Designing a nanobody against BamE

The target is the bacterial outer membrane protein assembly factor BamE: MRFTTLCLALSAFVLLACGPPSKHDILSKAETITTKSELEAELGSPSERSKLGPIETWTYQAKDGEVTFLITGDVVRLQATD

The starting nanobody, numbered sequentially and not by an antibody scheme: EVQLLESGGGLVQPGGSLRLSCAASGFGDRFTLMSWVRQAPGKGPEWVSGILWINGDTYYAASVKGRFTISRDNSKNTLYLQMNSLRAEDTAVYYCARTNIKSGDLDALPRGQGTLVTVSS

Predicted complex (target, then binder):
């Protein structure tokens, strides 16, 4: 799970674990995102990916659960939490 | 426990139409995709169509898009598949299934008897 890459890039000796973000933090960062590439740029690689026909889902781990994005045609259609 | 019972299969000529039904006792959580999955003899399962339960959005495999229509009747807990312009390659046993869109694993789906659709002249 990659959410705060800059925290890690500047800490040459100290591994600063920022911890996993909350579901609210993930949803907040995704609020204006409409494409798959924007989502990956802002949130990093998901914990899990799946594909079923035209449907792709990306699941991100959060400290209080998971956030899942439903993607079709490279467009983020729906976001929901558990 | 979710119970799924398919019906409506039969023998039709190419170009014909058929409507499948699936009686269900419940539909699961917000990421449940109620799906039709078909299996032709000697082949693995193929996802055909799905309807996302929380909002009713519909999805289709490329092989059936434009010919098949998935729908539901919430008052009857029933899922339908209207199949038009049928072709020989649509011949299969058709199953309805609760799929989890986060998983995508068709081989783990519970399997009942299904309903046989045969498209032949």
């Amino acid at each position: 799970m990659r959410f705060t890459t800059l925290c890690l890039a500047l800490s040459a000796f100290v591994l600063l674990a920022c911890g996993p973000p909350s579901k609210h933090d993930i949803l907040s960062k995704a609020e204006t995102i409409t494409t798959k590439s924007e989502l990956e740029a802002e949130l990093g690689s998901p914990s899990e990916r799946s594909k079923l026909g035209p449907i792709e889902t990306w699941t991100y781990q959060a400290k209080d659960g998971e956030v899942t994005f439903l993607i079709t045609g490279d467009v983020v259609r729906l976001q929901a939490t558990d | 426990e979710v119970q799924l019972l398919e019906s409506g299969g039969g023998l039709v000529q190419p170009g014909g139409s058929l409507r499948l039904s699936c009686a269900a006792s419940g539909f699961g959580d917000r990421f449940t995709l109620m799906s039709w999955v078909r299996q032709a003899p000697g082949k693995g399962p193929e996802w055909v169509s799905g309807i996302l339960w929380i909002n009713g959005d519909t999805y289709y495999a490329a092989s059936v898009k434009g010919r098949f229509t998935i729908s539901r009747d919430n008052s009857k807990n029933t899922l339908y598949l209207q199949m038009n312009s049928l072709r020989a390659e649509d011949t299969a046993v058709y199953y309805c299934a609760r799929t989890n869109i986060k998983s995508g694993d068709l081989d783990a789906l519970p399997r009942g008897q299904g309903t046989l659709v045969t498209v032949s002249s």

All the structures and binding outcomes that follow come from computation, and none has been measured.

What happens when the starting nanobody takes R30Q+I101H+K102T+G104D? It is predicted to bind far worse, and no reliable complex emerges. In the starting binder's CDR3 loop, I101 rests against target T57 and L70, while K102 forms a salt bridge with target E66. Binder R30 and G104 only graze the surface. Giving up a hydrophobic side chain and a charge pair together could explain the loss, though no single substitution can be blamed. The starting design remains the running best.

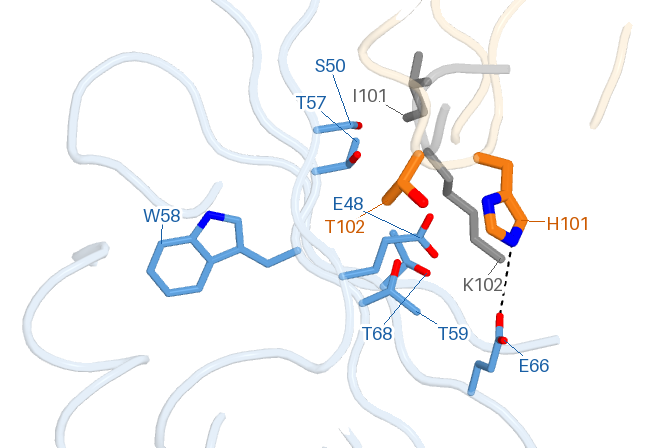
K102T and I101H near target S50, T57, E66 and T68, with old side chains in gray, new ones in orange and target residues in blue. These views use one predicted model apiece and draw its polar contacts as dashes; the text counts only contacts that most of the models share.

How does K102Y+L106V fare? This design is expected to be a weaker binder, and its position on the target is uncertain. Tyrosine lacks the positive charge that binder K102 offers target E66, and valine has less reach than binder L106, which lies against target L52. Either change could matter.

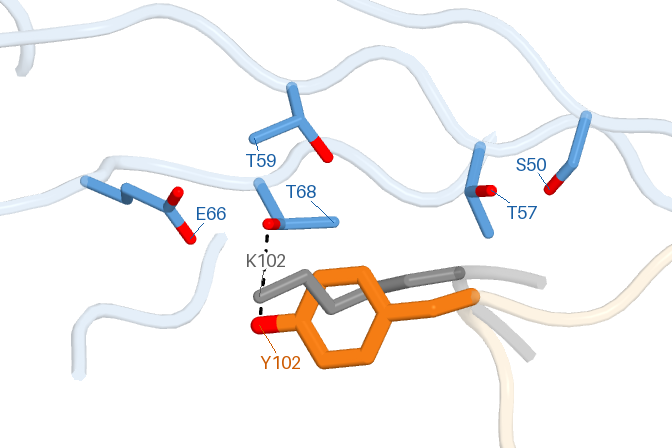
K102Y beside target S50, E66 and T68.

What about R30T+L52H+Y59P+L106Q? The set is expected to hurt. The variant cannot be placed with confidence, so we reason from the old contacts. Binder Y59, in CDR2, covers target I55, L70 and T72, and proline would remove that aromatic surface while constraining the backbone. Binder L52, which brushes target L70 and L78, and binder L106 both become polar, probably a poor match for their leucine neighbours on the target.

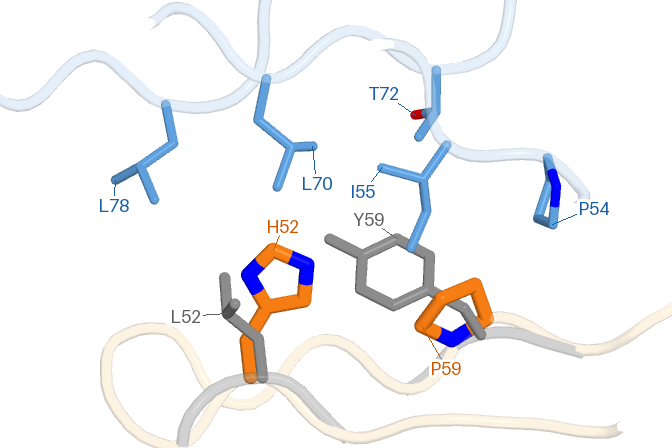
Y59P and L52H, overlaid on the earlier design's pose, near target I55, L70, T72 and L78.

Where does F31Y+K102R+G104L take us? It is predicted to bind better and becomes the running best. Where glycine hardly reached the target, binder L104 now settles against target L52, I55 and T57. Binder R102 gives up the salt bridge to target E66 and the backbone hydrogen bond to S50, lying instead along T68, A80 and D82. Binder Y31 keeps phenylalanine's contact with target A80, which binder I101 now also meets as it loses its backbone hydrogen bond to target T57. Filling the space at 104 with a hydrophobic side chain is an attractive explanation, although the three substitutions arrive together.

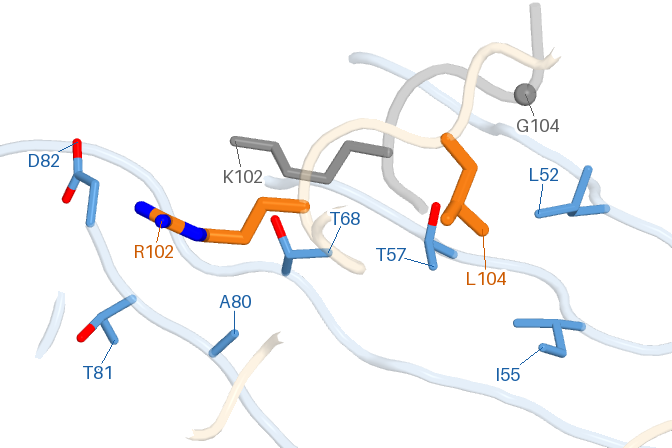
K102R and G104L with target L52, I55, T57, T68, A80 and D82.

What does N100S+R102Y+S103N do to this running best? The combination is predicted to be harmful. Binder positions 100 and 103 make no lasting contact before or after. Binder Y102 keeps target T68 but lets go of A80 and D82, and binder I101 also leaves A80. Binder L104 picks up target S50 and K51, apparently too little to compensate.

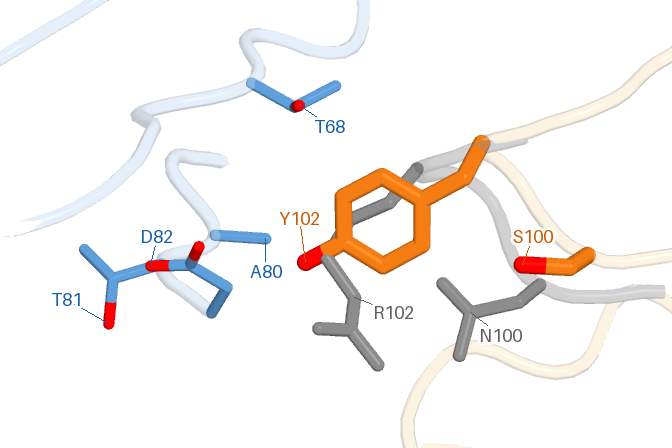
R102Y and N100S with target T68, A80, T81 and D82.

Suppose we make Y31G+L52V+I54Y+R102Q? Predicted binding is about the same, so the running best stands. Binder G31 only skims target A80, but binder V52 sits more firmly on target L78, which position 54 still just brushes. Binder Q102 meets target T68 and T81, binder I101 gains T68, and binder R30 adds a hydrogen bond to the backbone of target Q79. Gains and losses may simply cancel.

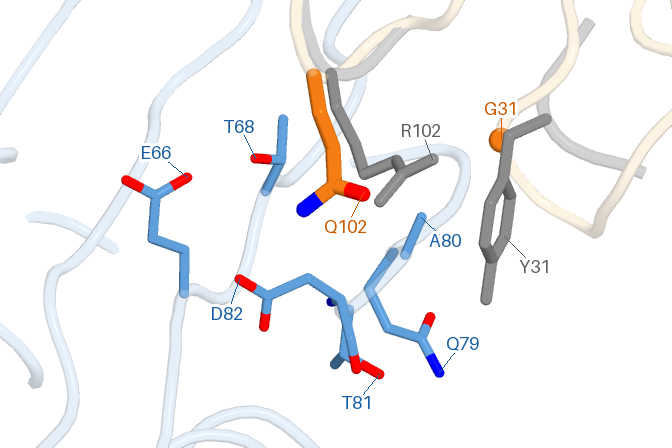
R102Q and Y31G near target T68, Q79, A80 and T81.

What would you expect of G28I+T99V+R102H+A108T? This design is expected to be a stronger binder, and all four substitutions pass into the running best. Binder H102 keeps arginine's contacts with target T68, A80 and D82, adds T81, and forms a hydrogen bond with T68. A compact ring with polar nitrogens plausibly suits this threonine-rich patch. Binder V99 lightly touches target L52, while I28 and T108 have no steady partner. Elsewhere, binder L52, I54 and L104 settle onto target L70, L78 and S50, respectively. Histidine gives the clearest chemical story, but this design does not isolate it.

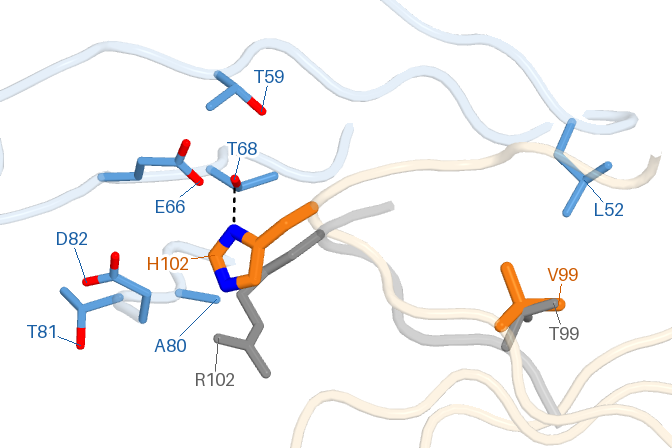
R102H and T99V with target L52, T68, A80, T81 and D82.

And if we try H102R+L104S? The design is predicted to bind worse. Binder R102 forms a hydrogen bond with the backbone of target T81, but loses histidine's bond to T68 and its contact with A80. Binder L104 had spanned target S50, K51, L52 and T57, whereas the small, polar serine scarcely reaches S50. Both losses may contribute.

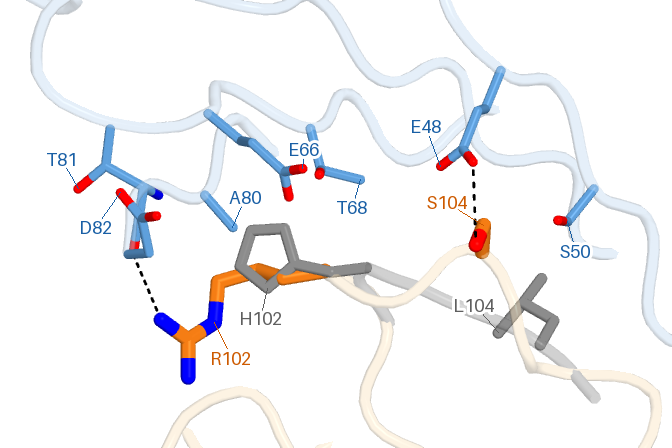
H102R and L104S near target S50, T68, A80, T81 and D82.

How does the binder respond to I54T+I101T+L104V? These substitutions are expected to hurt badly, leaving no dependable binding geometry. In the running best, I54 leans on target L78 and I101 on target A80. Threonine makes each smaller and more polar, while valine shortens the side chain at 104. The likely cost is hydrophobic contact in several places at once.

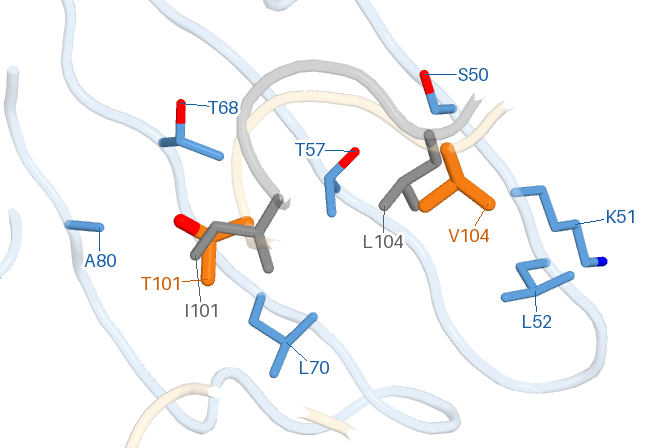
L104V and I101T with target S50, L52, T57 and A80.

What comes of I101F+L104T? A much weaker binder is expected. Binder F101 spreads across target T68, L70, L78 and A80, where isoleucine met only A80. Yet binder T104 retains just a glancing touch on target S50, and binder H102 no longer nestles against target T68. The phenyl ring may disturb its neighbour, or the loss of leucine may dominate. Wider contact at one position need not improve the whole interface.

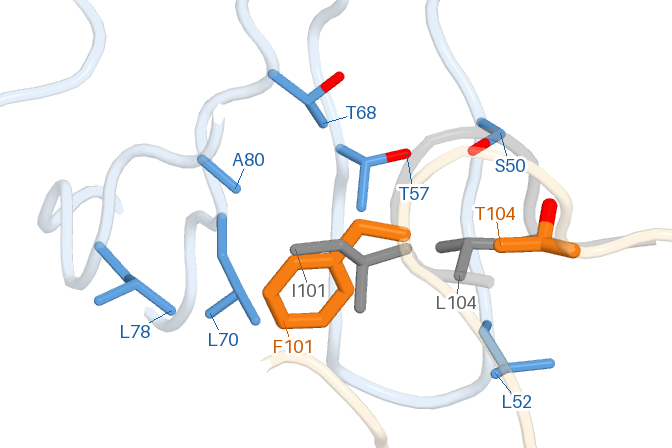
I101F and L104T with target S50, T68, L70, L78 and A80.

What is the effect of L52I+W53Y+N100S+T108N? The set is predicted to be harmless, but it brings no clear gain and is not carried forward. Binder I52 keeps target L70 while losing L78. The other three positions have no sustained contact with the target in either form, which fits their tolerance of these substitutions.

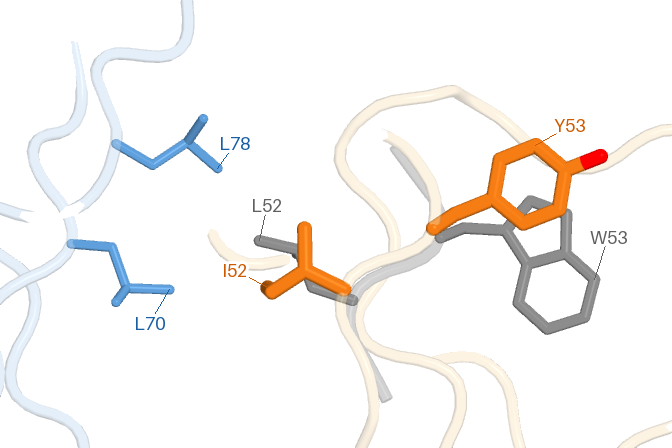
L52I and W53Y with target L70 and L78.

Where does Y31P+Y59L+L104T+L106Y leave the binder? It is predicted to bind much worse. Binder P31 only skims target L78 and A80, on which tyrosine had rested, and binder L59 keeps target T72 but loses P54 and I55. This time binder T104 forms hydrogen bonds with target S50 and T57, though it gives up K51 and L52. Binder Y106 still meets target L52, while binder W47, L52 and H102 each shed some contact. The new hydrogen bonds seem unable to repay so much lost packing.

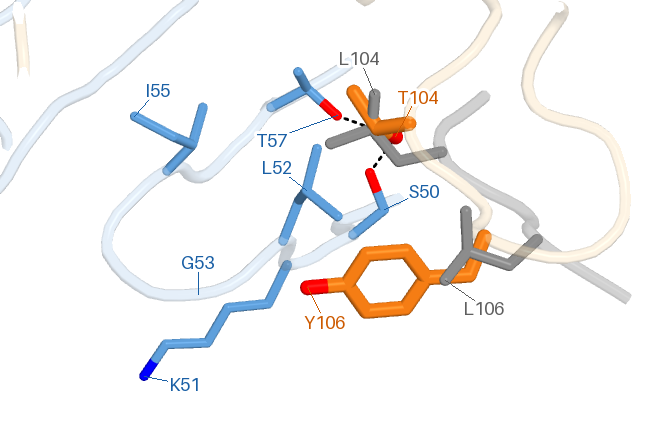
L104T and L106Y near target S50, K51, L52 and T57.

How about Y31F+L52W? The pair is predicted to be very harmful. Without its hydroxyl, binder F31 holds target A80 but not L78. Binder W52 meets target L70 and L78 just as leucine did, and binder I101 gains target T68. These modest shifts do not explain so large a drop. Since an earlier design tolerated glycine at 31 alongside valine at 52, tryptophan's bulk is a reasonable suspect, though an unproven one.

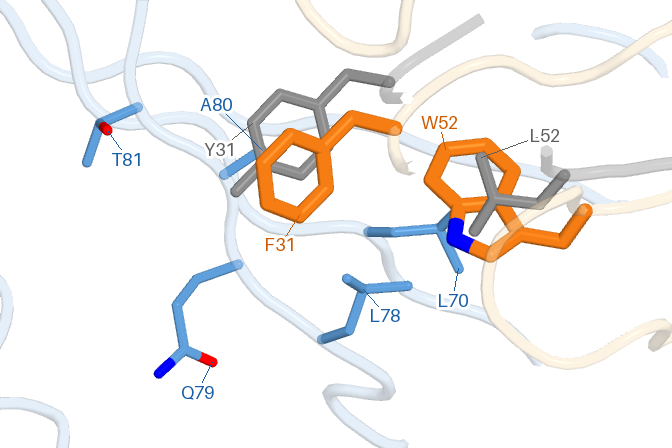
Y31F and L52W beside target L70, L78 and A80.

What follows from Y31V+I101L+L104I+L106D? This is expected to be a far weaker binder, with no trustworthy placement on the target. Aspartate puts a charge where binder L106 lay against the nonpolar target L52, and valine removes the ring that covered target L78 and A80. Exchanging leucine and isoleucine at 101 and 104 preserves hydrophobicity but moves the branch point, so those changes cannot be assumed innocent.

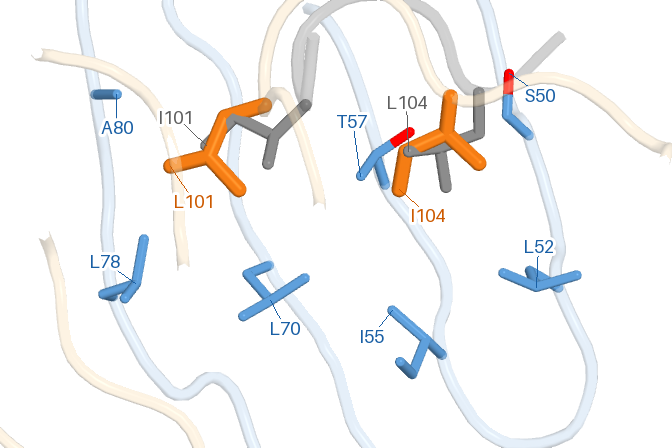
L104I and I101L with target S50, L52, T57, L70 and A80.

What do you make of Y31W+I54F+V99W? The combination is expected to hurt greatly. Binder W31 keeps target A80 but loses L78, binder F54 stays on L78, and binder W99 now presses against target L52. Around them, binder L52 loses target L70, binder Y59 loses target P54, and binder L104 trades target S50 for I55. The three larger side chains may be nudging the surfaces out of register.

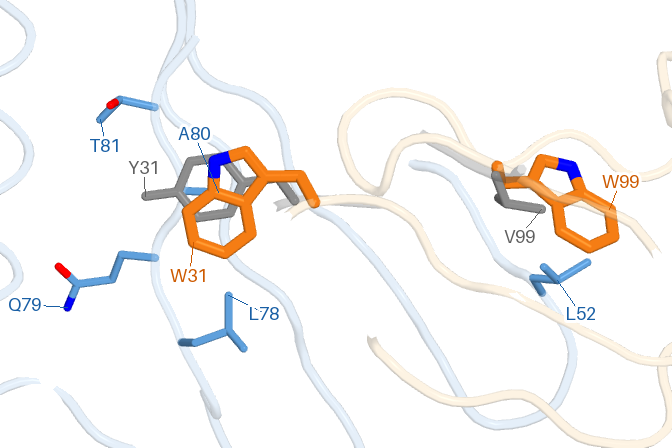
Y31W and V99W near target L52, L78 and A80.

How does L33G+Y59V turn out? It is predicted to bind far worse, and the complex cannot be modelled reliably. Binder L33 and Y59 both lie against target I55, with Y59 also reaching target P54 and T72. Glycine removes one side chain and valine greatly shortens the other, probably leaving this patch uncovered.

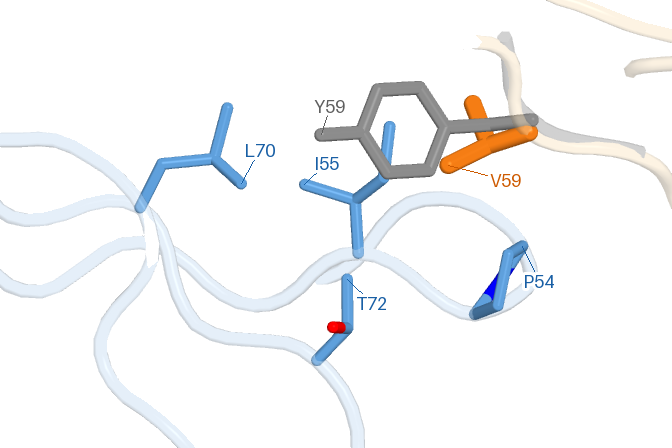
Y59V, overlaid on the earlier design's pose, beside target P54, I55, L70 and T72.

What happens with W53V+L109A? The pair is expected to help, and this design becomes the running best. Neither binder position makes steady contact with the target before or after, so the contacts do not explain the gain. Smaller side chains might let CDR2 and CDR3 settle more favorably, but that is conjecture.

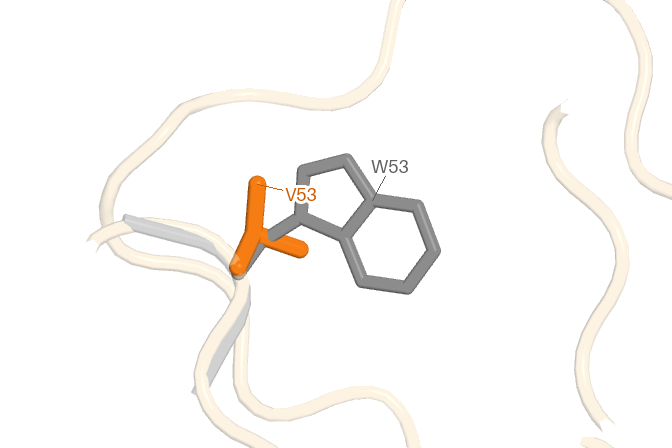
W53V on the binder, with no target residue near enough to be drawn.

That design is the best overall, and it is predicted to bind far better than the start, with a confidently modelled interface. It carries G28I+F31Y+W53V+T99V+K102H+G104L+A108T+L109A.

Its sequence is: EVQLLESGGGLVQPGGSLRLSCAASGFIDRYTLMSWVRQAPGKGPEWVSGILVINGDTYYAASVKGRFTISRDNSKNTLYLQMNSLRAEDTAVYYCARVNIHSLDLDTAPRGQGTLVTVSS

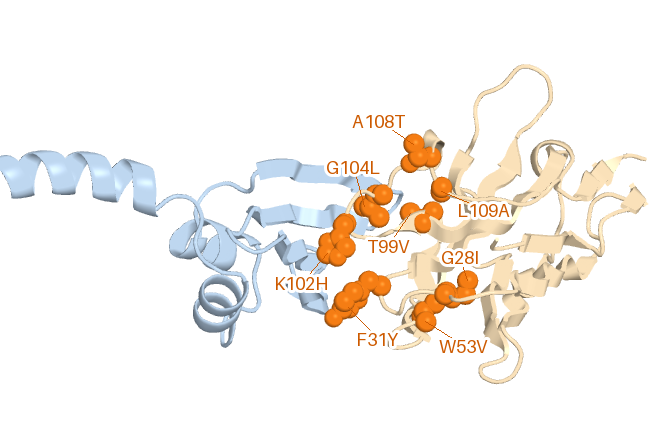
The whole final complex, with the target in pale blue, the binder in pale orange and the side chains that differ from the start as orange spheres.

So what does BamE want from a binder? The predictions favor well-fitted hydrophobic side chains laid across its exposed strands. In CDR3, they favor leucine at 104, spanning target S50, K51, L52 and T57, leucine at 106 against target L52, and isoleucine at 101 against target A80. At 102 they favor histidine, which forms a hydrogen bond with target T68 and lies along A80, T81 and D82, with no need for a salt bridge to E66. Backbone hydrogen bonds join binder H102 to target T59 and binder S103 to target S50.

Outside that loop, they favor tyrosine at 59 over target P54, I55 and T72, supported by binder L33 on target I55 and the unchanged framework W47 on target L52, G53 and P54. Binder Y31 covers target A80, and medium-sized aliphatic residues at 52 and 54 meet target L70 and L78, with some room for variation.

The predictions go against designs that replace binder L104 or Y59, strip away the side chain at 33, put polar or charged residues at 101 or 106, or bring tryptophan into 31, 52 or 99. Because every design changes several positions at once, these preferences are inferred from combinations, and they are firmest at 104 and 59, where different replacements repeatedly accompany weaker predicted binding.